# A nanobody against a TonB C-terminal domain

The binder covers a largely nonpolar surface on a TonB C-terminal domain-containing protein from a Verrucomicrobiota bacterium, where two helical stretches meet neighbouring loops and strands. Every structure and binding outcome here comes from computation, and nothing has been measured.

Target sequence: MAGNISKRGVAAVNAVGTPLGRYEKSVYDAIGKRWYALCDANRDRVDIGTVHVQFVVAPDGKINDIKVTSGGTSESFANLCLQSVQDAKPEAIPEDVMAILPAQGLPGEVSFTGFQNP

Starting nanobody (VHH, 116 residues): EVQLQASGGGLVQAGGSLRLSCAASRSLLDFFVTGWYRQAPGKQRELVASILRNDMTDYPDSVKGRFAISRDNAENTVYLQMNSLKPEDTAVYYCNTIDDDLRHFWGQGTQVTVSS

Predicted starting complex, target first:
């Protein structure tokens, strides 16, 4: 394994204990699945460091407004992390969660940490 | 459980400003959404501003550009800055939080009256 993905935000989310937490976990799992696959296929692009990405999950599950907010890594690694968020395909936001959200959807953040010693 | 105490209401002339405050008995970051609602006599309660844990805000068109919600996390307080007030903004204003279980918690209201 070339690195870690982690969720940023308030740790009050019990990933399986609340409707919001369950949906958030499903989003991060979808992103993580892509990231680990991309890292495995592109080991030469994995760099030591952490990339932070912000995004908004639209009501239909499409990830929009993707922004790299900080990094200390190569541009190639940052682009690989960005691609994993772009390629993720989360499920639509459940109606009960969507009812309390802004029209643009659910904001999220993810951190990708790369290791050089696979 | 959270107790919410709204204050800052009053009488103001049209075109004026007011700032409402809502003090919470615990950290507002424990809640997914915090917001302000209002209810005029004979009307349904309506959302006028919300702020998510991540600071994303939302407003209906009727107040967009005139009202601003903000949160002071150190003081467990959410604010509603109301500018360019109109007589139709006259209502009782309530603060509200929503947790990760999508449960609503309401404060007592504060009256805002805008005279022409």

Residues are numbered sequentially along each chain, without an antibody numbering scheme. Each round mutates the parent, meaning the best design so far, and is compared with it.

## Round 1: N54→I and L102→H

In the binder's CDR2, N54 rests on target P107. In CDR3, L102 sits against target P19, D96, V97 and I100. According to the prediction, the two mutations make the binder much worse at holding the target, and the parent stays.

No reliable pose emerges. Histidine may be too polar for the mostly hydrophobic patch around binder position 102, but the pairing prevents blaming either mutation alone.

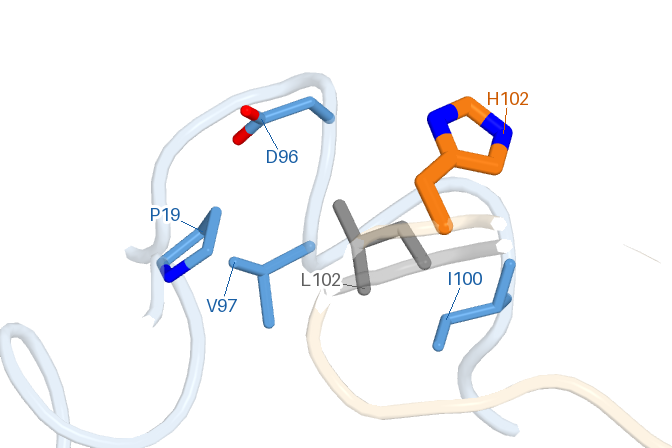
L102→H laid onto the parent's pose beside target P19, D96, V97 and I100, with the old side chain gray, the new one orange and target residues blue. The close-ups each come from a single predicted structure, whose polar contacts are dashed; only those that persist from model to model count as bonds in the text.

## Round 2: L52→M

Binder L52, in CDR2, lies against target P102 and P107. Predicted affinity falls with methionine, so leucine is retained.

The model cannot place this variant with confidence. Methionine is also hydrophobic but is longer and more flexible, so the prolines may prefer leucine's compact, branched shape.

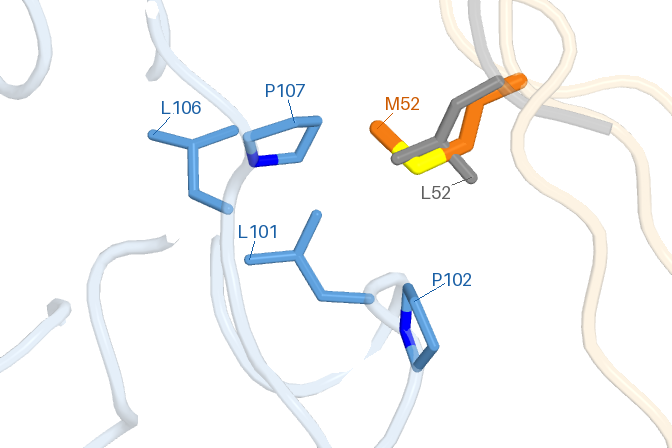
L52→M with target L101, P102, L106 and P107.

## Round 3: I98→K and L102→Y

Both mutations fall in CDR3, where binder I98 touches target I100 and binder L102 covers target P19, D96, V97 and I100. The variant is predicted to be a far poorer binder than the parent and is dropped.

Its docking is uncertain. A charge and a bulky ring could each disturb the nonpolar packing around target I100, though their effects cannot be separated.

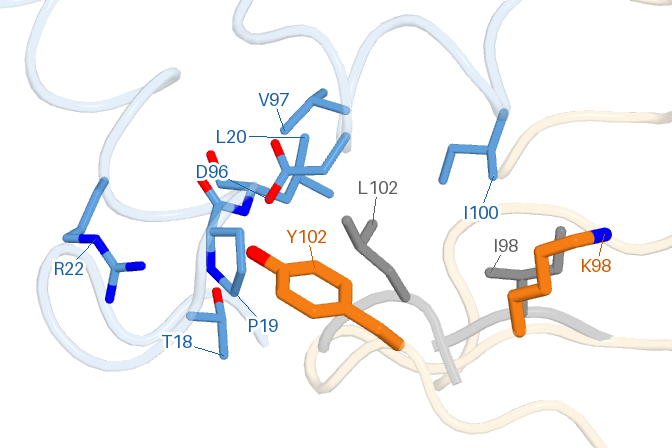
I98→K and L102→Y laid onto the parent's pose, with target T18, P19, L20, R22, D96, V97 and I100.

## Round 4: F32→V

Binder F32, in CDR1, contacts target L20, I100, L101 and L106. With valine, the binder is modelled as tighter, and this variant becomes the parent.

V32 keeps only target L20, but the interface adjusts elsewhere. Binder R53 now hydrogen-bonds to the backbone of target V10 and leans on A12. Binder D100 gives up its contact with target L20 and gains a hydrogen bond to the A12 backbone. Removing the ring may let the binder settle more comfortably, even though position 32 itself touches less.

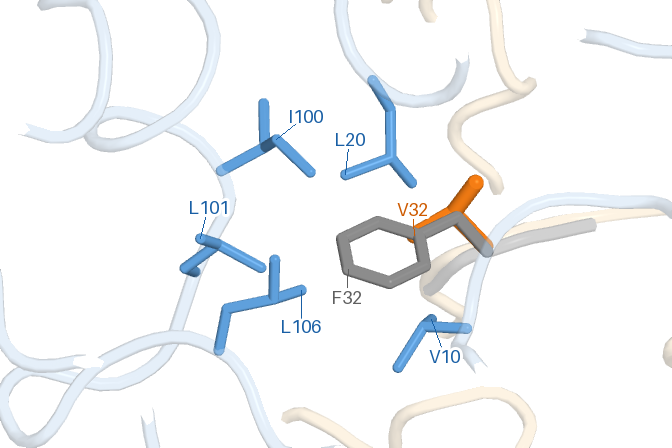
F32→V with target V10, L20, I100, L101 and L106.

## Round 5: L102→G

Binder L102 still lies on target P19, D96, V97 and I100. Glycine appears highly detrimental to predicted binding and is not kept.

The complex has no dependable pose. Glycine removes the side chain and adds backbone flexibility, which suggests that leucine anchors CDR3 on the helices.

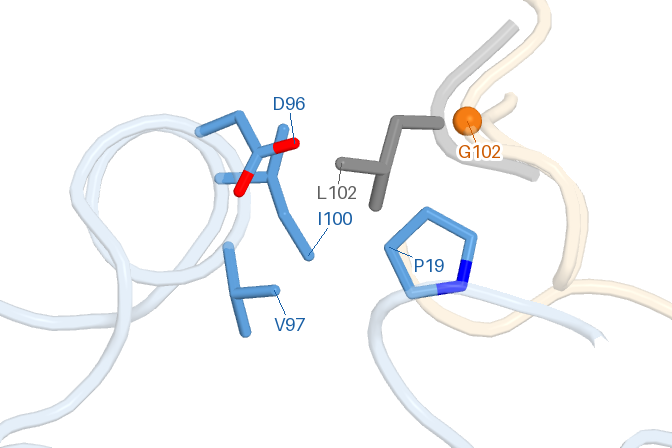
L102→G laid onto the parent's pose, with target P19, D96, V97 and I100.

## Round 6: D100→L

Binder D100, in CDR3, touches target T18 and hydrogen-bonds to the backbone of A12. The prediction has leucine making the binder far worse at holding the target, so aspartate stays.

No convincing arrangement is found. Leucine's side chain cannot form hydrogen bonds, and this position probably needs a polar group despite its hydrophobic surroundings.

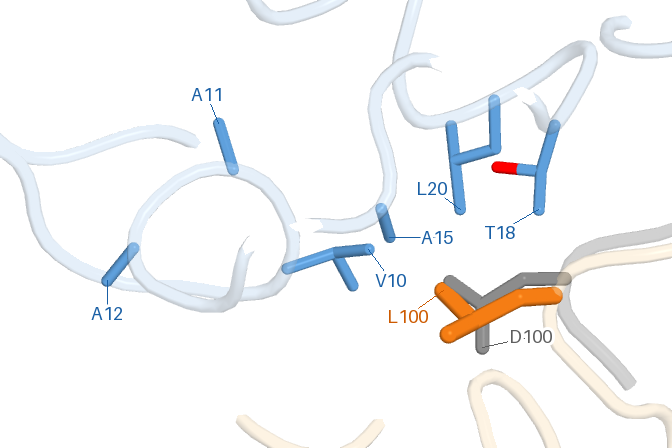
D100→L with target V10, A11, A12, A15, T18 and L20.

## Round 7: L102→I

Isoleucine replaces the binder leucine that meets target P19, D96, V97 and I100. Predicted affinity is essentially flat, and the parent is unchanged.

I102 reaches the same target residues. The patch seems to accept either branching pattern in an aliphatic side chain of this size.

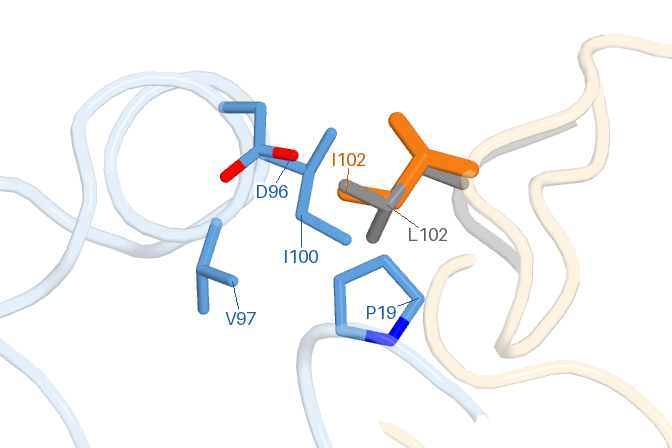
L102→I with target P19, D96, V97 and I100.

## Round 8: D58→F

Binder D58, in CDR2, touches target P102. The phenylalanine variant is expected to bind more poorly than the parent and is set aside.

F58 spreads over target P102, Q104 and P107, while binder V32 picks up target V10. These added contacts do not explain the decline.

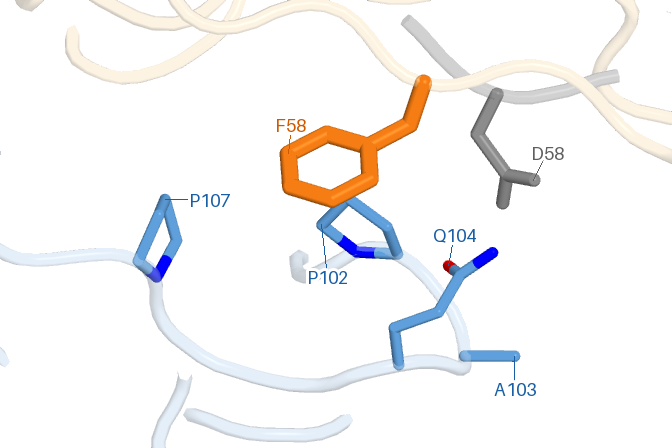
D58→F with target P102, A103, Q104 and P107.

## Round 9: L52→M and I98→L

Binder L52 now contacts target V10 as well as P102 and P107, and binder I98 rests on target I100. With both mutations, the binder is predicted to be much looser, and neither is carried forward.

The pose is unresolved. L52→M was already unfavourable alone in round 2. The larger drop could mean that I98→L adds a cost, but that mutation is not isolated and the parent has since changed.

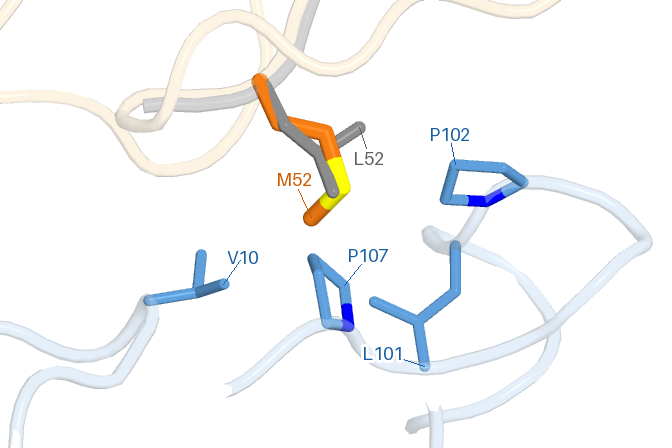
L52→M with target V10, L101, P102 and P107.

## Round 10: I98→F

This time binder I98, which contacts target I100, changes alone. Phenylalanine appears detrimental to binding in the model, so isoleucine remains.

F98 still touches target I100, and binder V32 now reaches it too. The contacts offer no clear cause, although every variant replacing I98 has fared worse, hinting that isoleucine's shape matters.

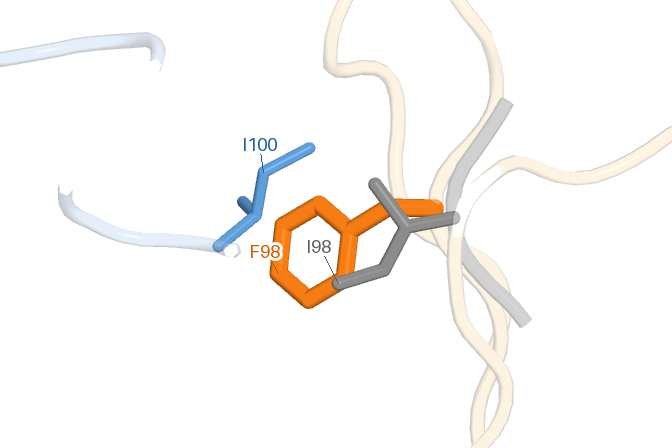
I98→F with target I100.

## Round 11: N54→F

In the current parent, binder N54 only grazes target V10 and P107. According to the prediction, phenylalanine makes the binder better at holding the target, and the variant becomes the parent.

F54 lies across target Q54, P107, G108 and E109. Binder R53 trades its contacts with target V10 and A12 for packing on G9, a hydrogen bond to the G9 backbone and a salt bridge with E24. The ring probably covers strand surface that asparagine left unused, and the repositioned arginine may also help.

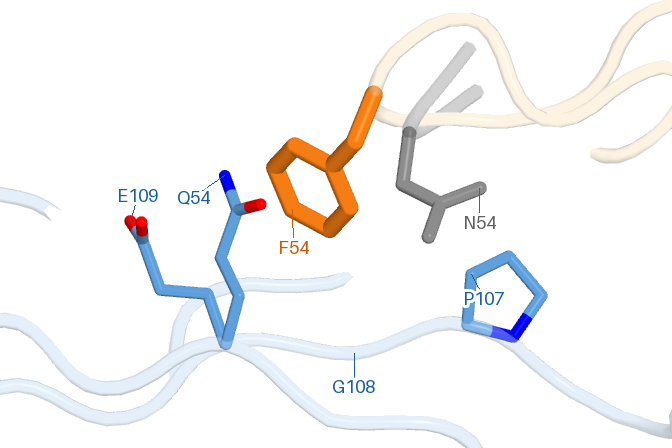
N54→F, with the old binder laid onto the new pose, beside target Q54, P107, G108 and E109.

## Round 12: M56→V

Binder M56, in CDR2, reaches target V56, P102 and P107. Predicted affinity drops sharply with valine, and methionine is retained.

The new valine touches only target P107, and binder R53 loses its packing and hydrogen bond with target G9. Valine is probably too short to span the surface that methionine covers.

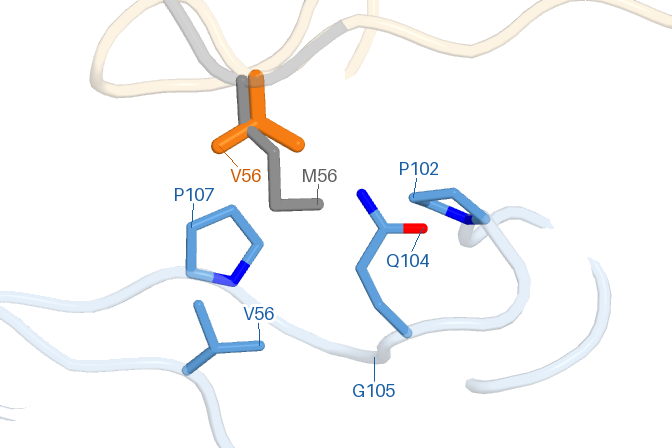
Binder M56→V with target V56, P102, Q104, G105 and P107.

## Round 13: L29→N and D30→V

Binder L29 and D30, in CDR1, each brush target A11. The double mutant is predicted to be on par with the parent, which stays.

Neither new residue makes lasting contact with the target, so these positions seem peripheral. Binder R53 again loses target G9, this time with no evident cost, suggesting that its loss was not the main problem in round 12.

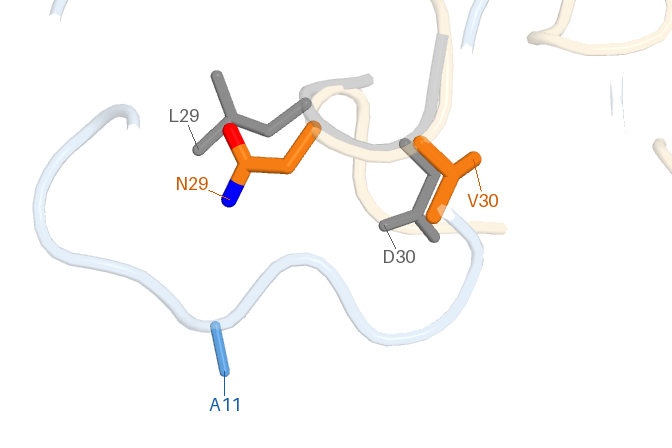
L29→N and D30→V with target A11.

## Round 14: D58→Y

Binder D58 still contacts target P102. With tyrosine, the binder is modelled as about as tight as the parent, and aspartate is kept.

Y58 touches target P102 and Q104, and the backbone of binder T57 gains a hydrogen bond to Q104. That bond may offset a cost of the ring, though the phenylalanine in round 8 had a different parent. Neither aromatic turns its extra contact into a predicted gain.

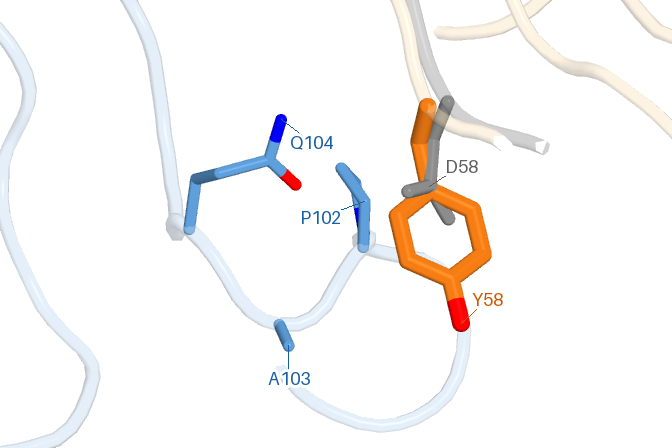
D58→Y with target P102, A103 and Q104.

## Round 15: V33→R and F54→W

Binder V33, in CDR1, makes only glancing contact with target I100, while binder F54 covers target Q54, P107, G108 and E109. Together the mutations appear beneficial to predicted binding, and both enter the new parent.

R33 hydrogen-bonds to the backbone of target I100, and W54 settles on target L106 and P107. Binder V32 gains target I100 and binder L52 gains target L101, while binder R53 loses G9 and the E24 salt bridge. A closer fit along target I100 to P107 plausibly outweighs those losses, but neither mutation can be credited alone.

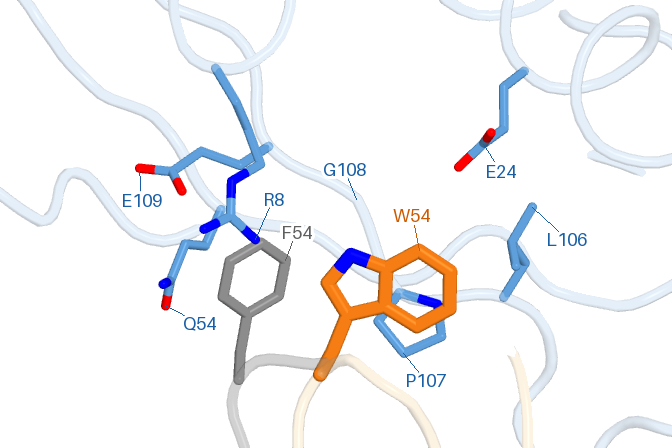
F54→W with target R8, E24, Q54, L106, P107, G108 and E109.

## Round 16: L102→N

In this parent, binder L102 sits on target P19, D96 and V97. The prediction has asparagine making the binder much worse at holding the target, so leucine stays.

N102 leaves those residues and touches only target I100. Binder R33 loses its hydrogen bond and rests on target P102, binder L52 loses target L101, and binder M56 loses target V56. Asparagine is close to leucine in size, so polarity is the likelier problem.

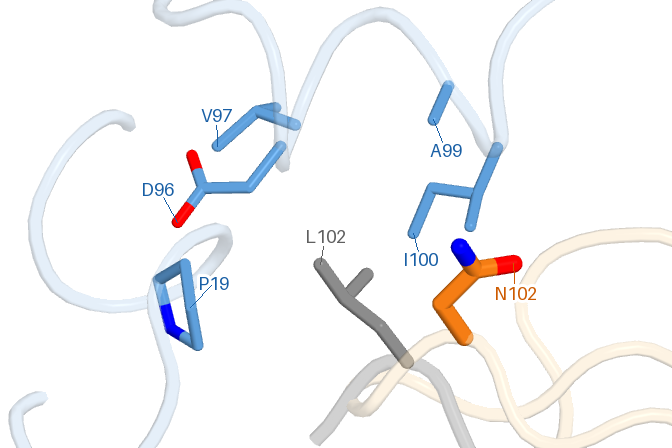
L102→N with target P19, D96, V97, A99 and I100.

## Round 17: L102→E

Glutamate replaces the same binder leucine, which contacts target P19, D96 and V97. Predicted affinity falls steeply, and the mutation is discarded.

E102 touches only target I100, and the contacts of binder R33, L52 and M56 change just as in round 16. Repulsion from target D96 may contribute, but neutral asparagine behaves alike, so lost hydrophobic packing explains both more simply.

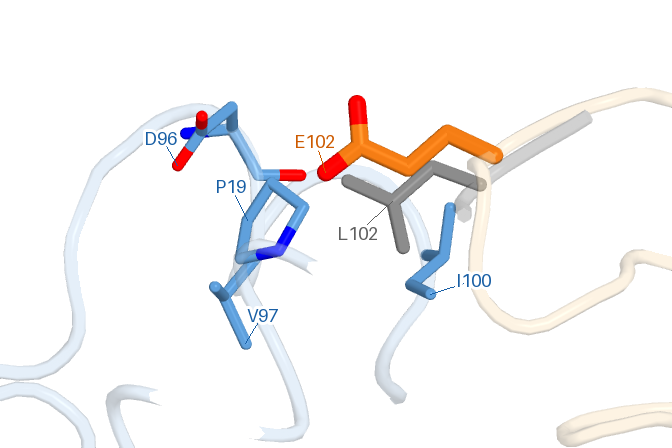
L102→E with target P19, D96, V97 and I100.

## The final design and what the target wants

The best design is the round 15 variant, which differs from the start by F32→V, V33→R and N54→W, the last by way of phenylalanine. It is predicted to bind far better than the starting nanobody, with a confidently modelled interface.

Final sequence: EVQLQASGGGLVQAGGSLRLSCAASRSLLDFVRTGWYRQAPGKQRELVASILRWDMTDYPDSVKGRFAISRDNAENTVYLQMNSLKPEDTAVYYCNTIDDDLRHFWGQGTQVTVSS

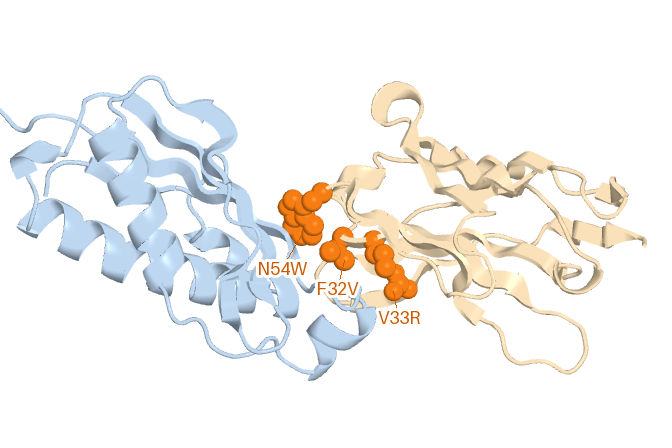
The whole final complex, with the target pale blue, the binder pale orange and side chains that differ from the start as orange spheres.

In CDR3, the predictions favour leucine or isoleucine at binder position 102, against target P19, D96 and V97. They also favour keeping binder I98 on target I100 and binder D100 beside target T18 and L20. Binder D101 touches T18 too, but is untested.

In CDR2, they favour leucine at position 52 against target L101, P102 and P107, the long methionine at 56, and an aromatic ring at 54 over target P107. In CDR1, they prefer valine to phenylalanine at 32, next to target L20 and I100. Arginine at 33 supplies a hydrogen bond to the target backbone, though it is supported only in combination with W54.

The predictions argue against glycine or polar residues at binder position 102, leucine at 100, phenylalanine at 98, methionine at 52 and valine at 56. Aromatics at 58 and the paired change at 29 and 30 bring no predicted benefit. Overall, the models favour nonpolar side chains matched in size and shape to each patch, and a side chain that touches more of the target is not necessarily an improvement.